Substitutions in an antibody Fv against Tail protein X

The target is bacterial Tail protein X: MTQAYLEHITKPGERWDLIAYRYYGNAKLLHHILKANPNMLCNPDRPVPLILEPGITLRIPVLEQAQIEAVRLPPWKQGAT

The starting Fv, with each chain numbered sequentially: VH: QVQLVQSGAEVKKPGSSVKVSCKASGGTDIIYYISWVRQAPGQGLEWMGWILVMLDITNYAQKFQGRVIITADESSNTAYMELNSLKSEDTAVYYCAKHTVLNDDYYSPGSYEIKQIWGQGTMVTVSS VL: DIVLTQTPLSLPVSLGDQASISCRSSQSLLDSDGNNYLHWYLQKPGQSPKLLIYKASNRASGVPDRFSGSGSGTDFTLKISRVEAEDLGVYFCSQSLNDNSKTFGAGTKLELK

Co-folded model of the target and the binder:
């Protein structure tokens, strides 16, 4: 069986983390959405903007409850000093 | 604070392969690349390729296509560059660099900074 | 491949001088997003390269304000308003316009007269 996906069409001012919060109840899960939309990733010198342009179609992977409950801290906050 | 530590210098014979490691310590990036750049003695910089670690997506410079393999082990925070069919022209210092794709500043996303951290370099000498 | 041509290849200076290094691209580096994907690096003797300026004019974190970048399209300039001893080394421009094609200029050695 393949991974199930929902479709999300962005509106002005939407953020990756807030879209993750909308679909998963947890902003820390945004990396699942980024992984599902690899066409948004270009090259090492182009950081992905947190705010998305409107009208972009994103694939939102359907996560199992165990995946949603496993996250504690956002990965980007761990180890920062 | 965040450091990339590369494996030690190597001496190789023509026709052999080398695999250089690049271990990240102290980093917590969400989405990042590891790129590889080399510098022959007394020469400029030459890009070899990159890996987008979380997605295991690679891109290689045309010059190295077919000879280079870039991999990563996210669980150990280590990337690898393997260069095959070595020639004397491959004698160089090999650098890895970590490129943060998603920075941690939620509040200024349209003004994001390109952040890069470089390893110390690994000398690879190819001689017969 | 996009060719970057740096001038001069060697730039002798006295401490306190203003320095200016040019980078010319064989193709426009201006992307449809409005950014120029031209970057500047410094490599001090015995060290790895270090990013100074990204996207033509933005200083990387920790880079003093005596460094500035300018230009658009095919012509770019790095300026150092007052050269200090720690600024000595080789300066490279680099382009990353396309995903699979990153190139570097040949370098400009900034050295004491």
């Amino acid at each position: 069986m393949t991974q199930a996906y929902l479709e999300h069409i962005t509106k002005p001012g939407e953020r990756w983390d807030l879209i993750a919060y909308r679909y998963y109840g947890n902003a820390k899960l945004l990396h699942h959405i980024l992984k599902a939309n690899p066409n948004m990733l270009c090259n090492p010198d182009r950081p992905v903007p947190l705010i998305l342009e409107p009208g972009i179609t994103l694939r939102i992977p359907v996560l199992e409850q165990a995946q949603i409950e496993a996250v504690r801290l956002p990965p980007w906050k761990q180890g920062a000093t | 604070q965040v450091q990339l530590v590369q494996s030690g210098a190597e001496v190789k014979k023509p026709g052999s392969s080398v695999k250089v490691s690049c271990k990240a310590s102290g980093g917590t990036d969400i989405i990042y690349y590891i790129s590889w750049v080399r510098q022959a003695p007394g020469q400029g910089l030459e890009w070899m390729g990159w890996i987008l670690v979380m997605l295991d997506i690679t891109n290689y410079a045309q010059k190295f296509q077919g000879r280079v393999i870039i991999t990563a082990d996210e669980s150990s925070n280590t990337a690898y560059m393997e260069l095959n069919s070595l020639k004397s022209e491959d004698t160089a210092v090999y650098y890895c660099a970590k490129h943060t794709v998603l920075n941690d500043d939620y509040y200024s996303p349209g003004s994001y900074e390109i952040k890069q951290i470089w390893g110390q370099g690994t000398m690879v000498t190819v001689s017969s | 491949d996009i060719v970057l041509t740096q001038t001069p290849l060697s730039l002798p200076v006295s401490l306190g001088d203003q320095a200016s290094i040019s980078c010319r691209s064989s193709q426009s580096l201006l992307d449809s997003d409005g950014n120029n994907y031209l970057h500047w690096y410094l490599q001090k003797p015995g060290q790895s390269p270090k990013l100074l300026i990204y996207k033509a004019s933005n200083r990387a974190s920790g880079v003093p304000d005596r460094f500035s970048g300018s230009g658009s399209g095919t012509d770019f300039t790095l300026k150092i308003s007052r050269v200090e001893a720690e600024d000595l080394g080789v300066y490279f421009c680099s382009q990353s316009l396309n995903d699979n094609s990153k190139t570097f200029g040949a370098g400009t050695k900034l050295e004491l007269k």

Every structure and effect described here is a computed prediction, and no binding has been measured.

The first candidate, heavy V101K/light D99S, is predicted to destabilize the complex. In the starting design, heavy V101 makes a backbone-to-backbone hydrogen bond with target V48, while light D99 rests against target C42 and N43 and hydrogen-bonds to the latter. The variant cannot be placed reliably, so its contacts offer no explanation. The starting design remains the parent sequence, the best so far and the basis of the next candidate.

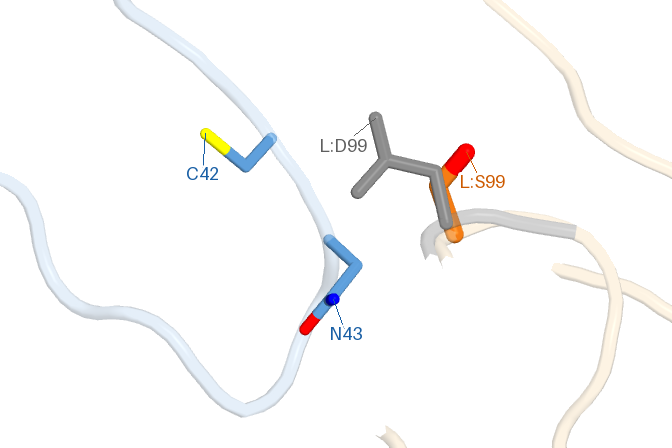
Light D99S, laid onto the parent's pose near target C42 and N43, with the old side chain gray, the new one orange and target residues blue. These views use one predicted model apiece and draw its polar contacts as dashes; the text goes by what most predictions agree on, which may be fewer bonds.

The heavy W50F/light Y37W variant is modelled as a better binder than the parent sequence. The smaller ring of heavy F50 keeps the contact with target P44 and adds target C42, while light W37 lies against target R46 as the tyrosine did. Heavy H99 also gains a hydrogen bond to the backbone of target P44. Neither substitution can be credited alone, and both are carried forward.

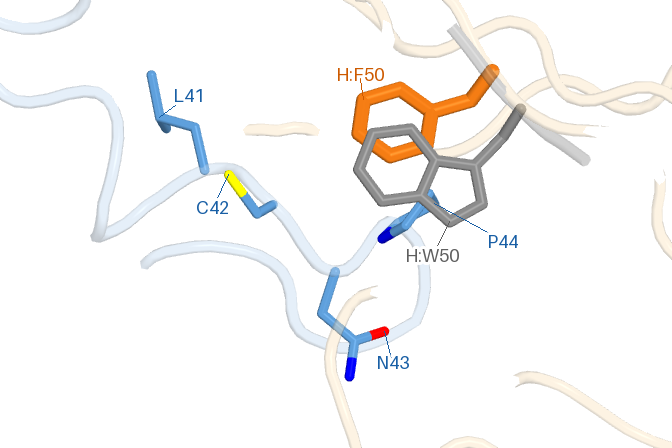
Heavy W50F with target L41, C42, N43 and P44.

The binder with heavy L55I/I57K should bind less avidly than the parent sequence. Heavy L55 touches target H31, L34 and K35, whereas isoleucine reaches only K35. Heavy I57 grazes target P38 and L41, and the lysine hydrogen-bonds to the P38 backbone. However, the pose shifts, and heavy H99 and V101 lose their hydrogen bonds to the target backbone, which may outweigh the new contacts. The pair is dropped.

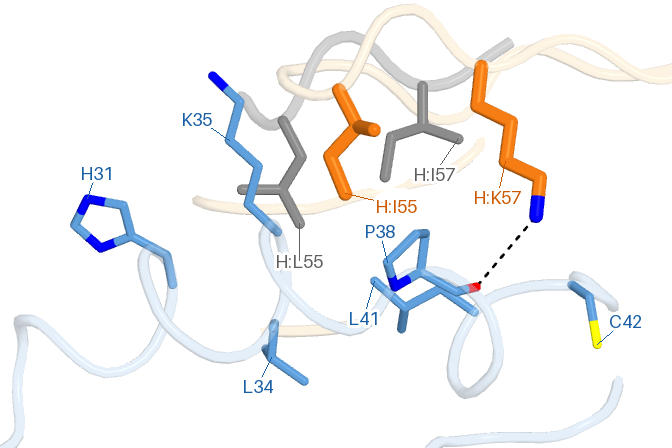
Heavy L55I/I57K with target H31, L34, K35, P38, L41 and C42.

With heavy L52H/I57L, predicted affinity falls sharply. In the parent sequence, heavy L52 sits against target L41, and heavy I57 only brushes target P38 and L41. A polar histidine may suit that leucine pairing poorly, but the variant has no dependable pose in which to check this. Neither substitution is kept.

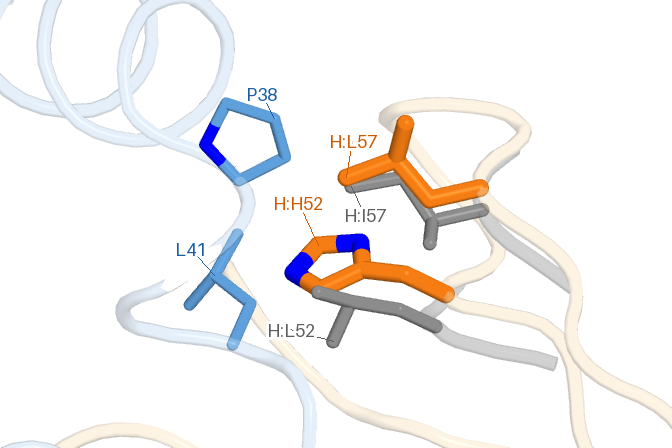
Heavy L52H/I57L with target P38 and L41.

Heavy F50W/L102E is predicted to stabilize the complex. The restored tryptophan covers target N43 and P44 in place of C42 and P44. Heavy L102 leaned on target V48, but the glutamate has no lasting partner. The pose shifts, bringing heavy I30 onto target L50 and heavy I31 onto target W16 and L30, while heavy H99 and V101 give up hydrogen bonds to target D45 and V48. The benefit may come from this newly buried hydrophobic surface, though neither substitution is isolated. Both enter the parent sequence.

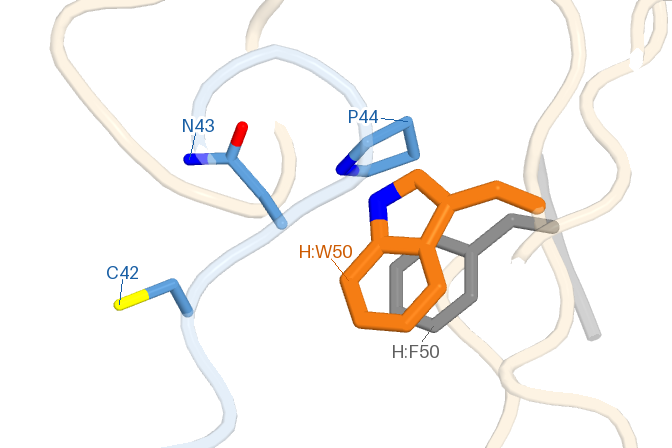
Heavy F50W with target C42, N43 and P44, the old binder laid onto the new pose.

The heavy I30V/P109I variant is computed to be a far worse binder than the parent sequence. Heavy V30 touches target L30 and L50 just as isoleucine did. Heavy P109 had no consistent contact, while its replacement reaches target P12, E53 and P54, and heavy Y33 loses its hydrogen bond to the backbone of target V48. Removing proline may alter the CDR-H3 loop, but the contacts do not account for so large a drop. The candidate is discarded.

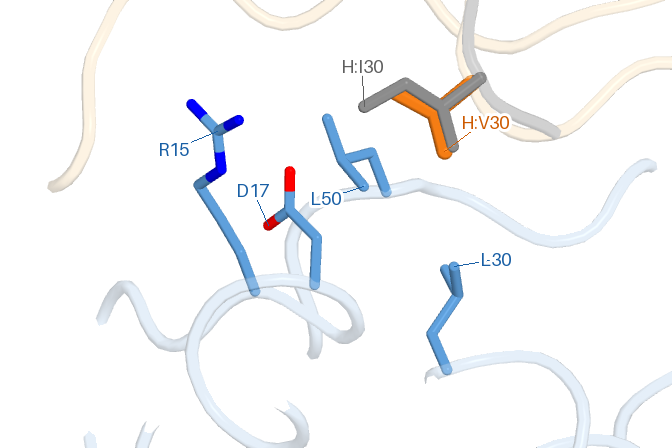
Heavy I30V with target R15, D17, L30 and L50.

The binder with heavy L55F/light W37N is expected to bind far less avidly than the parent sequence. Heavy L55 nestles among target H31, L34, K35 and L41, and light W37 covers target R46. Phenylalanine could crowd the first site, or asparagine could be too short for the second, but the variant's placement is too uncertain to tell. The parent sequence stands.

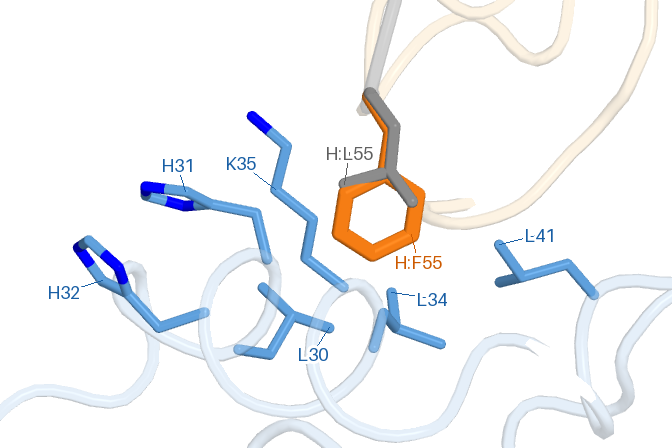
Heavy L55F, laid onto the parent's pose, with target residues including H31, L34, K35 and L41.

With light W37E, predicted affinity rises. Glutamate still lies along target R46 and adds a salt bridge that tryptophan cannot make. Light D31 and D99 also gain salt bridges to that arginine, although light S96 loses a backbone hydrogen bond to it and heavy I31 leaves target V48. This lone substitution earns the credit, probably by surrounding a positive charge with carboxylates, and it joins the parent sequence.

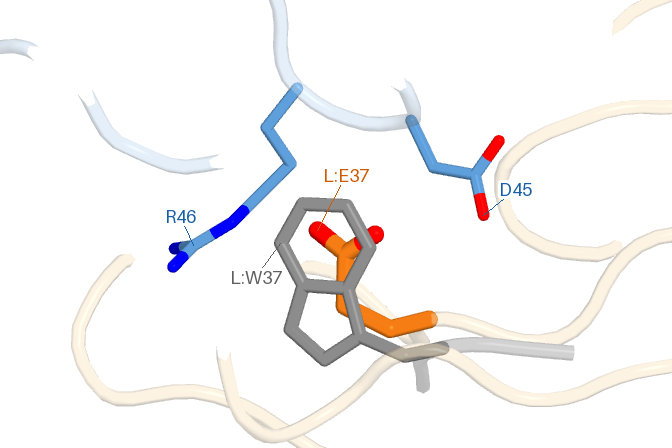
Light W37E with target D45 and R46.

Heavy H99S/Y112Q leaves the predicted stability of the complex about unchanged. Heavy S99 still touches target P44 but lacks the histidine's hydrogen bond to its backbone. Heavy Q112 bonds to the backbone of target I51, where the tyrosine had no regular partner. Elsewhere, heavy I114 meets target D45 as heavy Q116 loses its bond to it. Gains and losses appear to cancel, and the pair is not adopted.

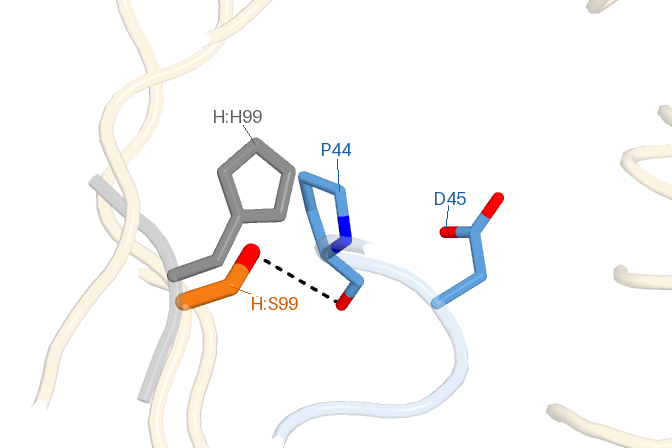
Heavy H99S with target P44 and D45.

The heavy T100S/I114F variant is modelled as about as good a binder as the parent sequence. Heavy position 100 hardly reaches target P47 with either side chain. Heavy F114 keeps the isoleucine's contact with target P47 and extends to D45, and other heavy residues pick up target V48, P49 and I51. Added contact does not by itself improve a prediction, and the parent sequence is retained.

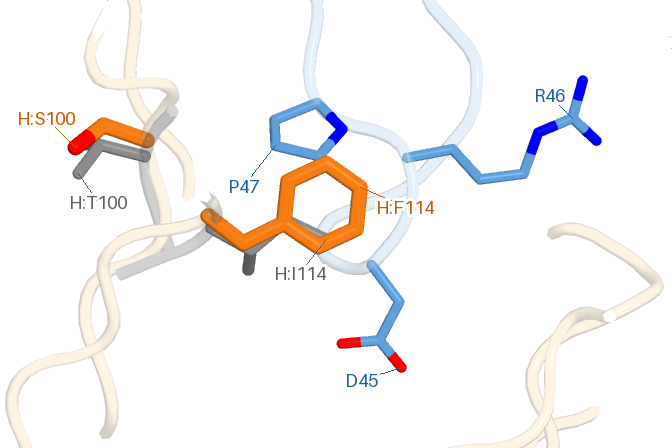
Heavy T100S/I114F with target D45, R46 and P47.

The binder with heavy T100H/light D99Q is expected to bind less avidly than the parent sequence. Heavy H100, like the threonine, only skims target P47. Light Q99 touches target C42 and bonds to its backbone, but gives up the aspartate's hydrogen bond to target N43 and salt bridge to R46. Heavy I31 and L52 also part from target L34 and L41, respectively. The lost charge is a plausible cause, though untested alone, and both substitutions are set aside.

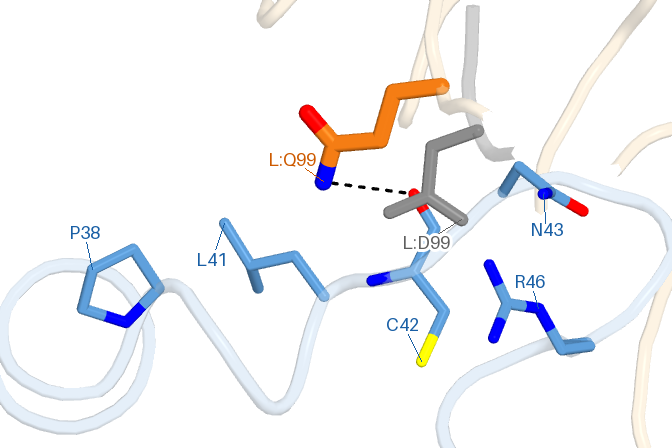
Light D99Q with target P38, L41, C42, N43 and R46.

With heavy D104Y/Y112V, computed affinity falls. Heavy Y104 settles against target I51, which the aspartate scarcely reached, and heavy position 112 has no persistent contact before or after. Heavy I31 gains target V48. These contacts do not explain the decline, and the pair is not kept.

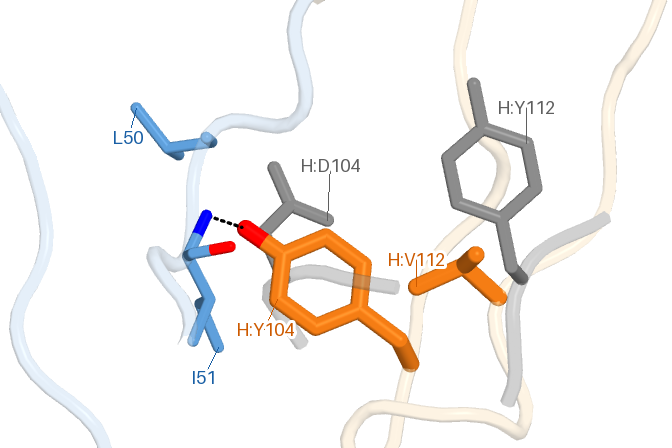
Heavy D104Y/Y112V with target L50 and I51, the old binder laid onto the new pose.

Heavy I31M is predicted to destabilize the complex greatly. Isoleucine fits among target W16, L30, L34 and L50. Methionine keeps target W16 and L50 and adds V48, but leaves L30 and L34. Heavy Y33 and L52 both lose interactions with target L41, and new contacts from heavy Y107 and Y112 do not compensate. Since both side chains are hydrophobic, the site seems to prefer a compact, branched shape to a long, flexible one. Heavy I31 stays.

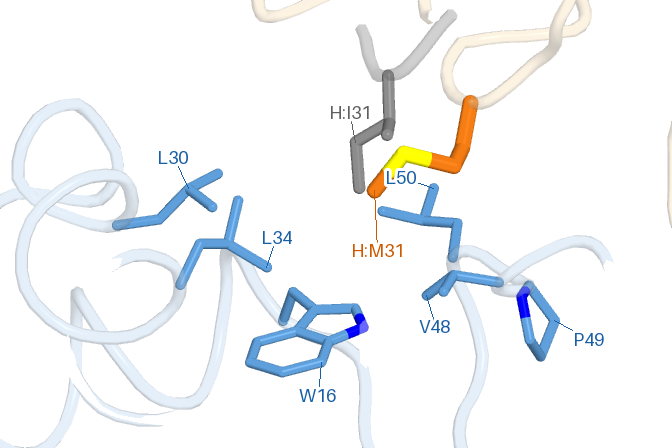
Heavy I31M with target W16, L30, L34, V48, P49 and L50.

The heavy V101K variant, now made alone, is a worse predicted binder than the parent sequence. Both side chains rest on target P47 and P49, so the contacts give no clear reason. One inference is that a charged residue is harder to accommodate than valine beside two nonpolar proline rings. Valine is retained.

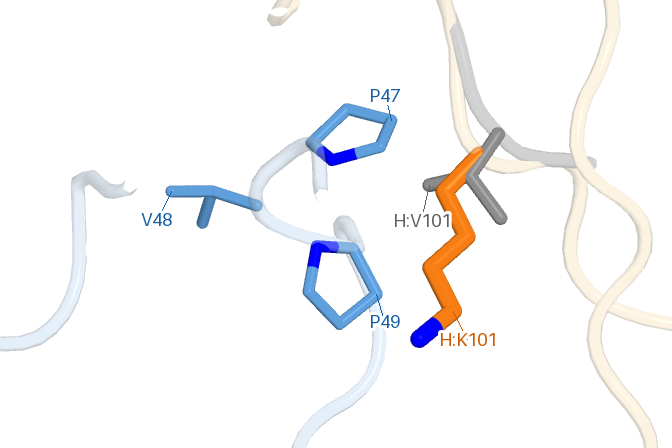
Heavy V101K with target P47, V48 and P49.

The binder with heavy L55I alone is expected to bind about as avidly as the parent sequence. Isoleucine preserves the leucine's contacts with target H31, L34, K35 and L41, and other heavy residues add target V48, P49 and I51. This casts suspicion on heavy I57K in the earlier pair, although the parent sequence has changed since then. The substitution is not carried forward.

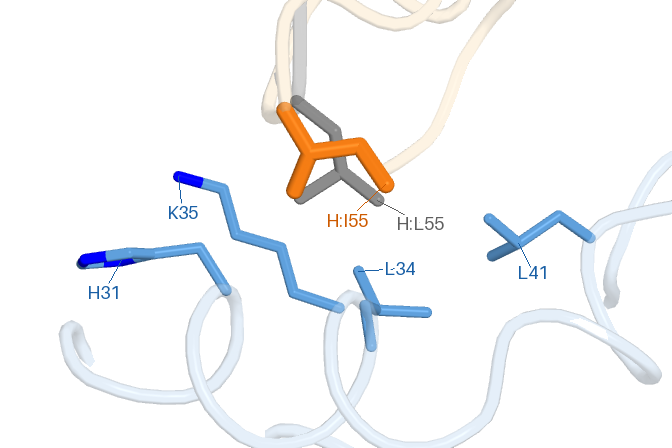
Heavy L55I with target H31, L34, K35 and L41.

With heavy M54L/D104K, predicted affinity stays about where it was. Heavy L54 takes over the methionine's contacts with target L30 and H31. Heavy K104 loses the aspartate's faint touch on target I51, while heavy N103 moves against that residue. A conservative hydrophobic exchange and a peripheral charge reversal seem tolerated together, and the parent sequence is unchanged.

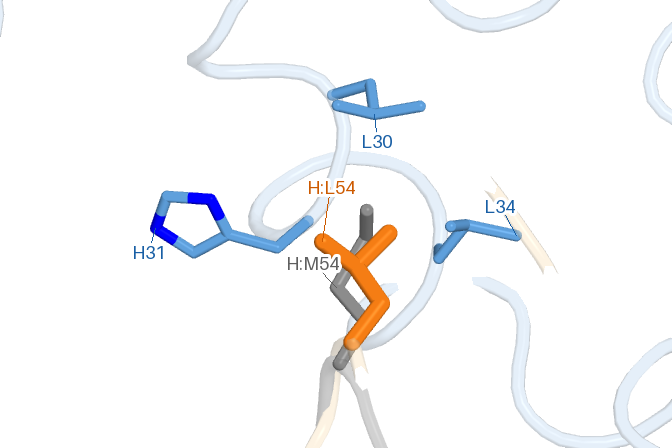
Heavy M54L with target L30, H31 and L34.

The best design overall is: VH: QVQLVQSGAEVKKPGSSVKVSCKASGGTDIIYYISWVRQAPGQGLEWMGWILVMLDITNYAQKFQGRVIITADESSNTAYMELNSLKSEDTAVYYCAKHTVENDDYYSPGSYEIKQIWGQGTMVTVSS VL: DIVLTQTPLSLPVSLGDQASISCRSSQSLLDSDGNNELHWYLQKPGQSPKLLIYKASNRASGVPDRFSGSGSGTDFTLKISRVEAEDLGVYFCSQSLNDNSKTFGAGTKLELK

It differs from the start by heavy L102E/light Y37E, heavy position 50 having returned to tryptophan. It is predicted to bind far better than the starting design, and its interface is modelled with confidence.

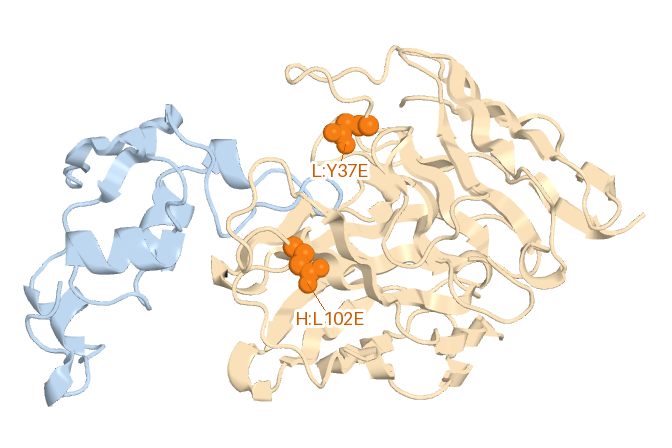
The whole final complex, with the target pale blue, the binder pale orange and the side chains of heavy L102E/light Y37E as orange spheres.

The predictions favor a binder that complements the neighbouring charges in the target's loop. Target R46 is best met by acidic side chains at light positions 31, 37 and 99, with the clearest evidence for light E37. Target D45 pairs with light K102 and takes hydrogen bonds from light S96 and heavy Q116. The rings of heavy Y33, W50 and H99 gather around target P44, with heavy Y33 and H99 also bonding to the target backbone, while nonpolar heavy V101 and I114 cover target P47.

The predictions also favor well-fitted aliphatic side chains on the target's hydrophobic surface: isoleucine at heavy 31 against target W16, L30, L34 and L50, supported by heavy I30 and L52, methionine or leucine at heavy 54, and leucine or isoleucine at heavy 55. Heavy E102 accompanies this pose without a steady contact of its own. The substitutions to avoid are methionine at heavy 31 and lysine at heavy 101. With less certainty, because they come in pairs, the predictions also argue against histidine at heavy 52, phenylalanine at heavy 55, replacing heavy I57 or P109, and neutral amides at light 37 or 99.